Interviewer: Which surface does this 76-residue minibinder cover on its target, a DUF302 domain-containing protein from Acidihalobacter? Here are the sequences.

Target: MISLLVVGLLGAEPAFAAKVTHIDIPATVVKLPLAKGVTPSEAIQSMKLRANFLNFKLVAHQDLSAQLKAMGAKHVRTLDIYQFCKPTVAYEMVSFNMAYAAYLPCRIAVVQGKHGHYWLTMLNPKLLLSRKMPPALKKSADSVIAGLMKIIKAGADGAL

Starting binder: PSPQEIAKMLSRASNKILDILDKLIKIAAALFGGDPDDVDDDDDENDTSPTAMLKRYRRRFAQSSRQLALKILELQ

Predicted complex (target, then binder):
Amino acid sequence: MISLLVVGLLGAEPAFAAKVTHIDIPATVVKLPLAKGVTPSEAIQSMKLRANFLNFKLVAHQDLSAQLKAMGAKHVRTLDIYQFCKPTVAYEMVSFNMAYAAYLPCRIAVVQGKHGHYWLTMLNPKLLLSRKMPPALKKSADSVIAGLMKIIKAGADGAL
Amino acid sequence: PSPQEIAKMLSRASNKILDILDKLIKIAAALFGGDPDDVDDDDDENDTSPTAMLKRYRRRFAQSSRQLALKILELQ
Repeated sequence: MISLLVVGLLGAEPAFAAKVTHIDIPATVVKLPLAKGVTPSEAIQSMKLRANFLNFKLVAHQDLSAQLKAMGAKHVRTLDIYQFCKPTVAYEMVSFNMAYAAYLPCRIAVVQGKHGHYWLTMLNPKLLLSRKMPPALKKSADSVIAGLMKIIKAGADGAL
Repeated sequence: PSPQEIAKMLSRASNKILDILDKLIKIAAALFGGDPDDVDDDDDENDTSPTAMLKRYRRRFAQSSRQLALKILELQ
């Protein structure tokens, strides 16, 4: 009785508890500094306008800096997250493989570094491409990837 | 036209004006001095050169144009 329970508890960590391989996070992201003279507010405005121009929808906004201040933090550097997508393409990608729901909709974060400079950062969207994608879906995904790169660059440059 | 289309029209028109201003800044730099390529900082109100004044105007025009286009887009 006791020996079986001890063996059962030791066996409660089967092969699925195997160690997780760590990803080199900096290698997976696009990270752009704001150009000199561009404020974070202007970068956000530029991203919203470029997204509208490219027919992307702003589908979510998470102001984590505001949340931390509400929790009592006094010196909070900017952490502000905007999600842009073409919902039809995102839905098609999730329909192709549900794993995409963990990555979509793509997000662009406005982040203030320790020295006060502002950055825009997002997952490199090229990492979401799969060789198994049907050609029509891959074409749509390539277009969305190009659009996201244009949005983040417009934000970094303060472009209209 | 939808607010999205109006915002696109405003952004397009504003970009044409910014292109003209960039050309005028180049001309002013050639005639009066200054760096035509450094358009990122024009907060020095003490600099009364034509190049600096055009750079400040360009920056303020871009700021106002972004704000107006975004306000129009929010009319959804």

Designer: It covers the target helix running from E42 to F53, the loops on either side, and the chain end at L160. The binder presents two helices joined by an acidic loop. All structures and effects here are computed, and none is measured.

Interviewer: Binder D41, in the loop, has no steady target contact. Does D41L improve the fit?

Designer: No, predicted binding is unchanged. Leucine finds no lasting partner either, so aspartate stays.

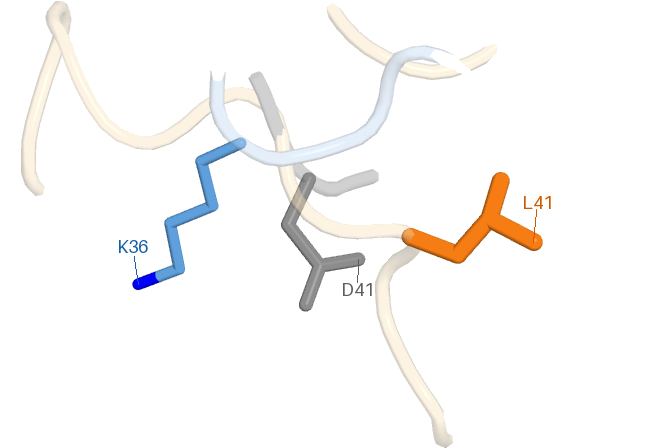
D41L near target K36, with the old side chain gray, the new one orange and target residues blue. These views use one predicted model apiece and draw its polar contacts as dashes; a bond that most other predictions lack is treated as absent in the text.

Interviewer: L70, on the binder's second helix, rests against target Q45 and K48. How does L70K rank?

Designer: Below the starting design in predicted binding, with no reliable pose. Lysine probably sacrifices nonpolar packing and brings positive charge near K48.

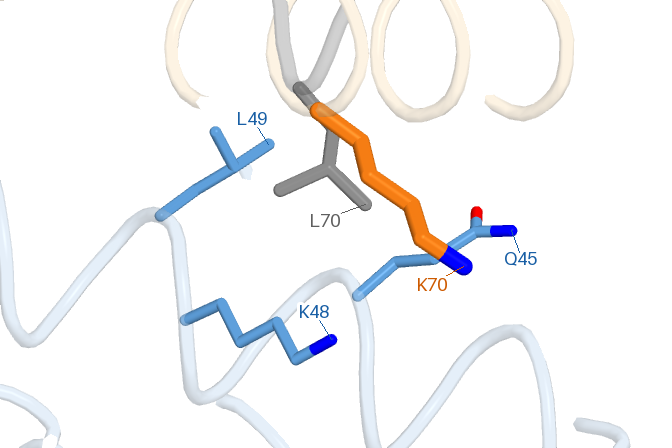
L70K laid onto the earlier pose, with target Q45, K48 and L49.

Interviewer: T51, on the same helix, makes no regular contact. What does T51V do to the strength of the complex?

Designer: Nothing notable is predicted. Valine also stays clear of the target.

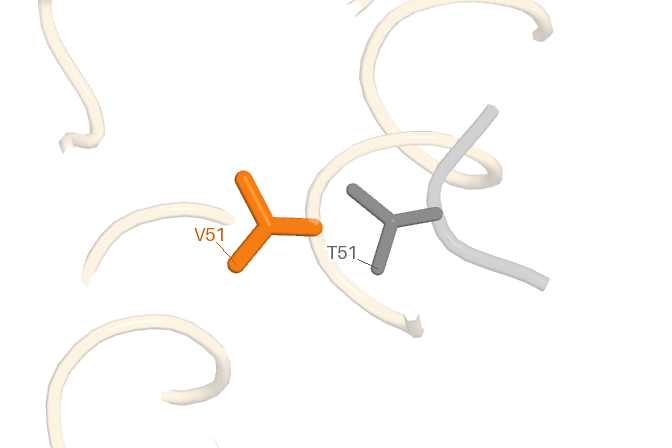
T51V, with no target residue close enough to draw.

Interviewer: E5, on the binder's first helix, also lacks a steady partner. Does E5D help?

Designer: No, computed binding holds level. The shorter acid keeps the charge and gains no contact.

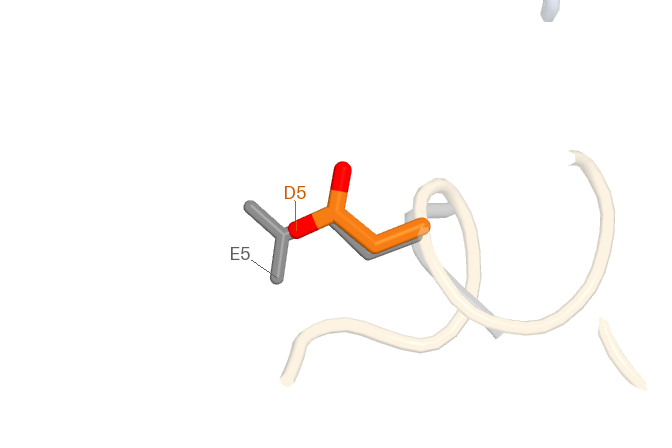
E5D, with no target residue within drawing range.

Interviewer: R66, on the second helix, lies against target E42, S46, L49 and L160, forming a salt bridge with E42 and a hydrogen bond to the G158 backbone. Where does R66Q rank?

Designer: Lower in predicted binding, and its placement is uncertain. Glutamine is shorter and neutral, so it cannot form the salt bridge and probably cannot span both parts of the site.

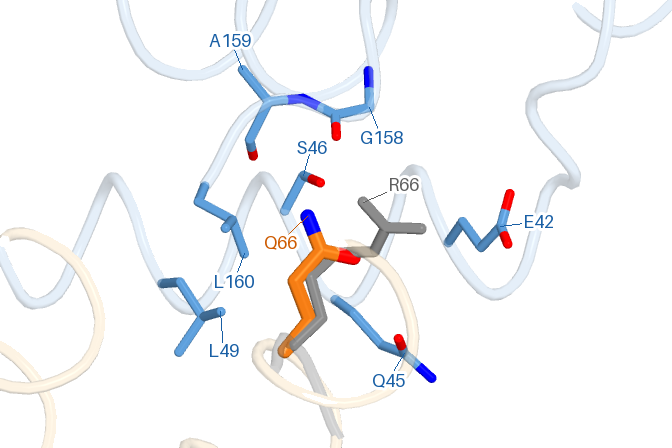
R66Q overlaid on the earlier pose, with target E42, L49, G158 and L160 among its neighbors.

Interviewer: Loop residue D40 touches target K36. What does D40E do to the complex?

Designer: Little, by prediction. Glutamate meets target V38 but approaches the like charge of E42, and those effects may cancel. The starting design remains the best so far.

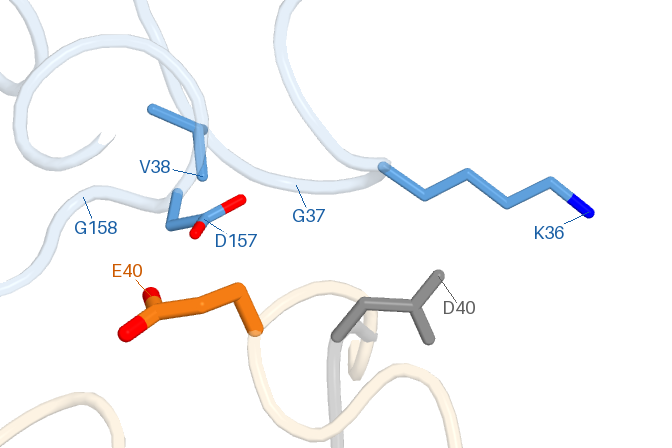
D40E with target K36, G37, V38 and D157.

Interviewer: Loop residue D38 has no steady contact, while A69 and L73 on the second helix touch target L49 and N52, respectively. Does D38W/A69L/L73I improve complementarity?

Designer: Yes, predicted binding improves, making this the best design so far. W38 meets target K36, L69 bridges L49 and L160, and I73 stays against N52. On the first helix, A7 gains target F53, Q4 rearranges its hydrogen bonds to reach N52 and N55, and K8 loses N55. Better nonpolar filling may help, but this variant cannot separate the swaps.

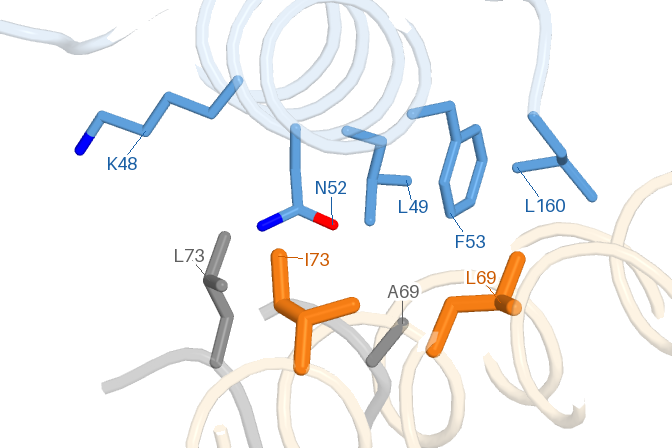
A69L and L73I with target K48, L49, N52, F53 and L160.

Interviewer: That W38 leans on target K36. How does the reversal, W38D, rank?

Designer: Above the best design so far in predicted binding, and it is carried forward. Aspartate makes no steady contact, so the contacts don't explain the gain. The earlier benefit seems to belong to A69L/L73I, though either or both could supply it.

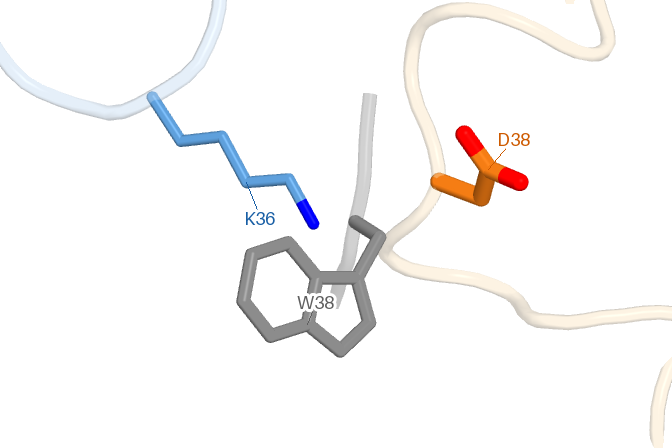
W38D beside target K36.

Interviewer: N15, on the first helix, touches target L160 and hydrogen-bonds to its backbone. What does N15G do to the complex?

Designer: It weakens it sharply in the prediction, leaving no dependable pose. Glycine has no side chain to offer that bond and may also loosen the helix.

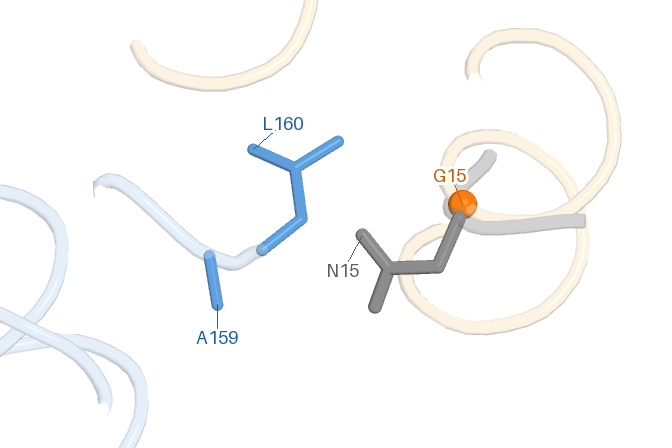
N15G with target A159 and L160.

Interviewer: S65, on the second helix, only grazes target L160. Does S65G improve the fit?

Designer: No, predicted binding worsens. Glycine still grazes L160, while binder Q67 gains a hydrogen bond to Q45 and Q4 loses its bond to N55. A less stable helix is a plausible cause.

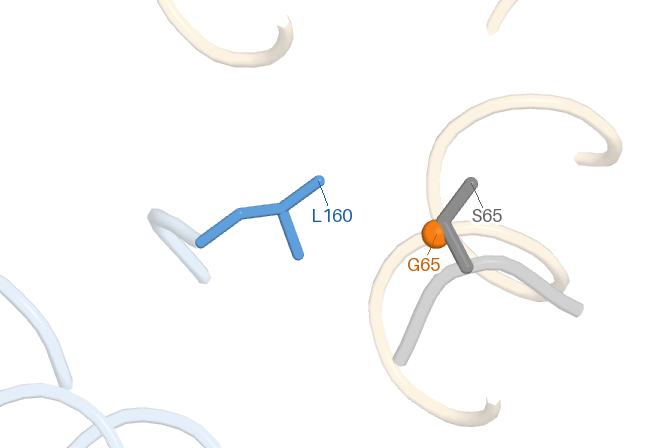
S65G beside target L160.

Interviewer: Binder Q4 hydrogen-bonds to target N55 and the N52 backbone, N15 bonds to L160, and L69 sits against L49. Where does Q4M/N15D/L69F rank?

Designer: Far below the best design so far in predicted binding, without a trustworthy pose. Methionine and aspartate are poor substitutes for amide hydrogen-bond donors, and phenylalanine may crowd the site, but no single swap can be blamed.

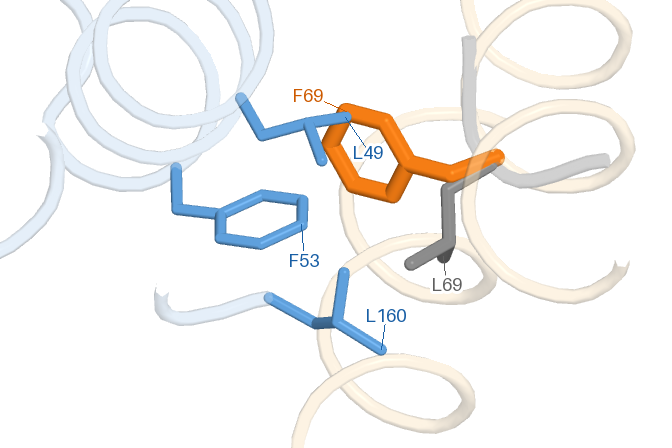
L69F, one of the three swaps, laid onto the earlier pose with target L49, F53 and L160.

Interviewer: Q67, on the second helix, brushes target Q45. What does Q67Y do to the complex?

Designer: It is predicted to weaken it. Tyrosine finds no steady partner, and binder N15 loses its packing against L160, although Q63 gains a hydrogen bond to E42. The ring may shift the pose slightly, but the cause is unclear.

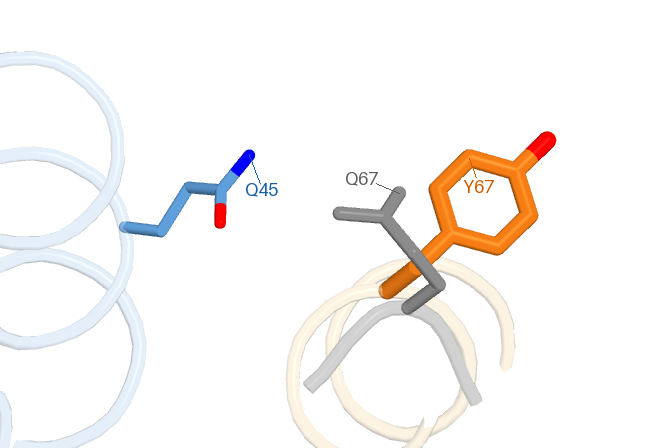
Q67Y beside target Q45.

Interviewer: A62, also on the second helix, has only slight contact with target L160. Does A62K improve complementarity?

Designer: Yes, modelled binding improves, and the swap is kept. Lysine lies along L160 and hydrogen-bonds to the G158 backbone, so its nonpolar stem and polar tip both seem useful. Elsewhere, binder K8 bonds to the F53 backbone, Q67 bonds to Q45 and D41 meets K36, while N15 and V39 lose some packing.

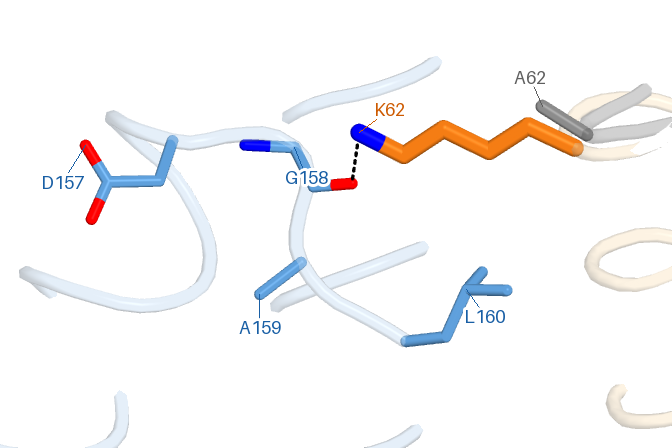
A62K with target D157, G158, A159 and L160.

Interviewer: D40 now skims target K36, G37 and D157. How does D40F rank?

Designer: Level in predicted binding, so it isn't kept. The ring settles against K36 and G37, but binder D41 loses its packing on K36, perhaps an even trade.

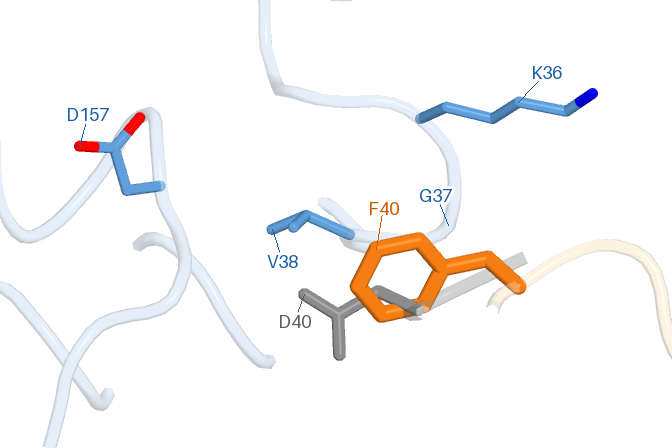
D40F with target K36, G37, V38 and D157.

Interviewer: N15 still bonds to the target's L160 backbone. What does N15R do to the complex?

Designer: Nothing notable is predicted, and asparagine stays. Arginine preserves the bond, though it nears the like charge of target R50. Taken with the glycine result, this suggests that the bond matters more than side-chain size.

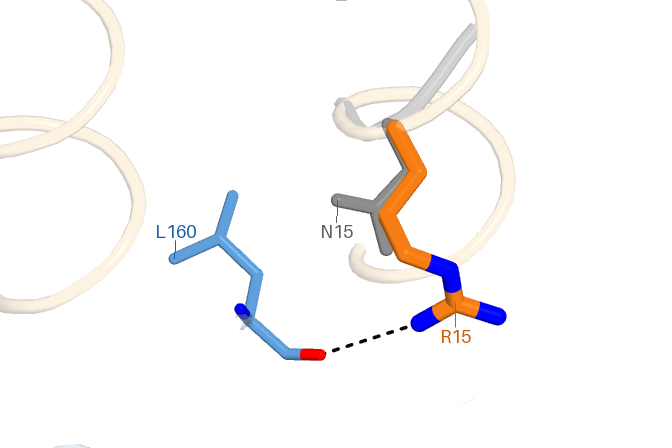
N15R beside target L160.

Interviewer: Q67 now hydrogen-bonds to target Q45. Does Q67K improve the fit?

Designer: No, expected binding is about the same, so glutamine stays. Lysine has no steady contact, which suggests the bond is dispensable and that tyrosine's penalty came from something else.

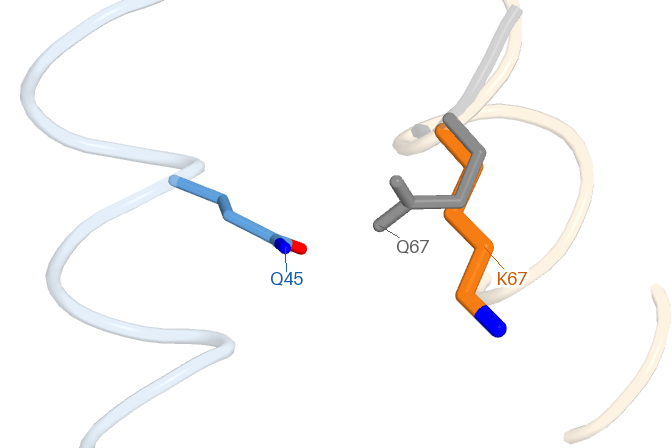
Q67K beside target Q45.

Interviewer: S14, on the first helix, grazes target L160, D38 grazes K36, and L69 nestles against L49 and L160. Where does S14R/D38F/L69T rank?

Designer: Far lower in predicted binding, with no convincing pose. Threonine could underfill the nonpolar patch, arginine could crowd L160, or the loop could disfavor an aromatic at 38. Their effects cannot be separated here.

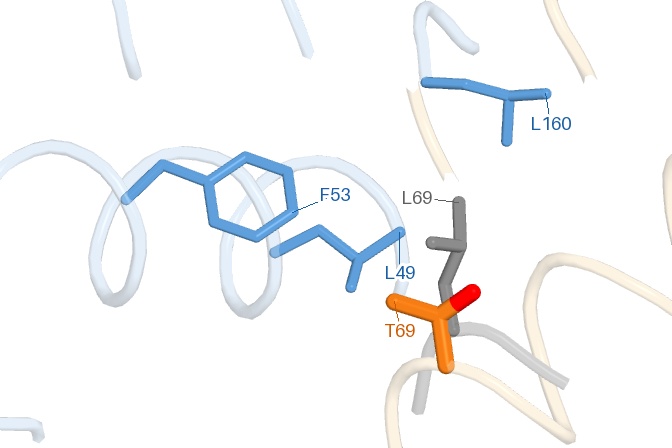
L69T, one of the three swaps, with target L49, F53 and L160.

Interviewer: D41 now touches target K36 and forms a salt bridge with it. What does D41L do in this setting?

Designer: It strengthens the predicted complex and is kept. Leucine gives up the salt bridge but lies against K36 and G37. The same swap made no difference earlier, so it probably helps only once the loop sits against the target.

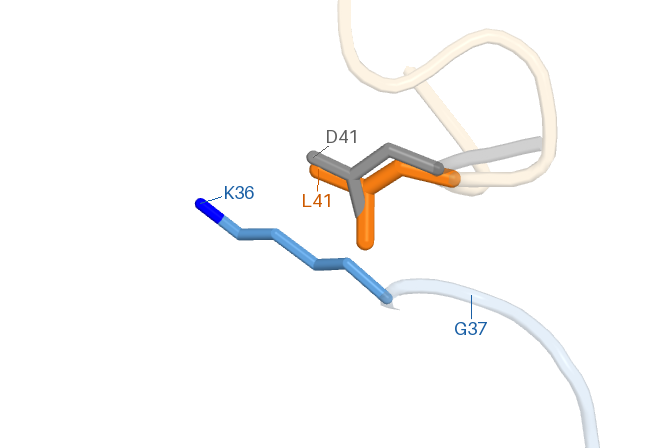
D41L with target K36 and G37.

Interviewer: Which design comes out best overall?

Designer: The one carrying D41L/A62K/A69L/L73I. It has a confidently modelled interface and is predicted to bind far better than the start.

Final binder: PSPQEIAKMLSRASNKILDILDKLIKIAAALFGGDPDDVDLDDDENDTSPTAMLKRYRRRFKQSSRQLLLKIIELQ

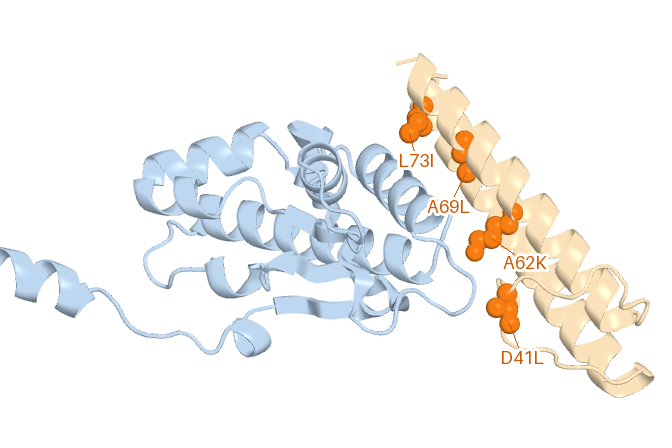
The final complex, with the target pale blue, the binder pale orange and changed side chains as orange spheres.

Interviewer: What does this target want from a binder?

Designer: The predictions favor aliphatic side chains at binder positions 69, 70 and 73, covering target L49 and its neighbors, with the first helix resting on F53. Around the target's chain end, they favor hydrogen-bond donors: arginine at 66 reaching both E42 and G158, lysine at 62 reaching G158, and asparagine or arginine at 15 reaching L160. In the loop, they favor aspartate over tryptophan at 38, and leucine at 41 once it can reach K36 and G37.

Positions 5, 40 and 51 tolerate the swaps tried. The predictions argue against glycine at 15 or 65, glutamine at 66, tyrosine at 67 and lysine at 70. Phenylalanine and threonine at 69 are suspect too, though each appears only alongside other swaps.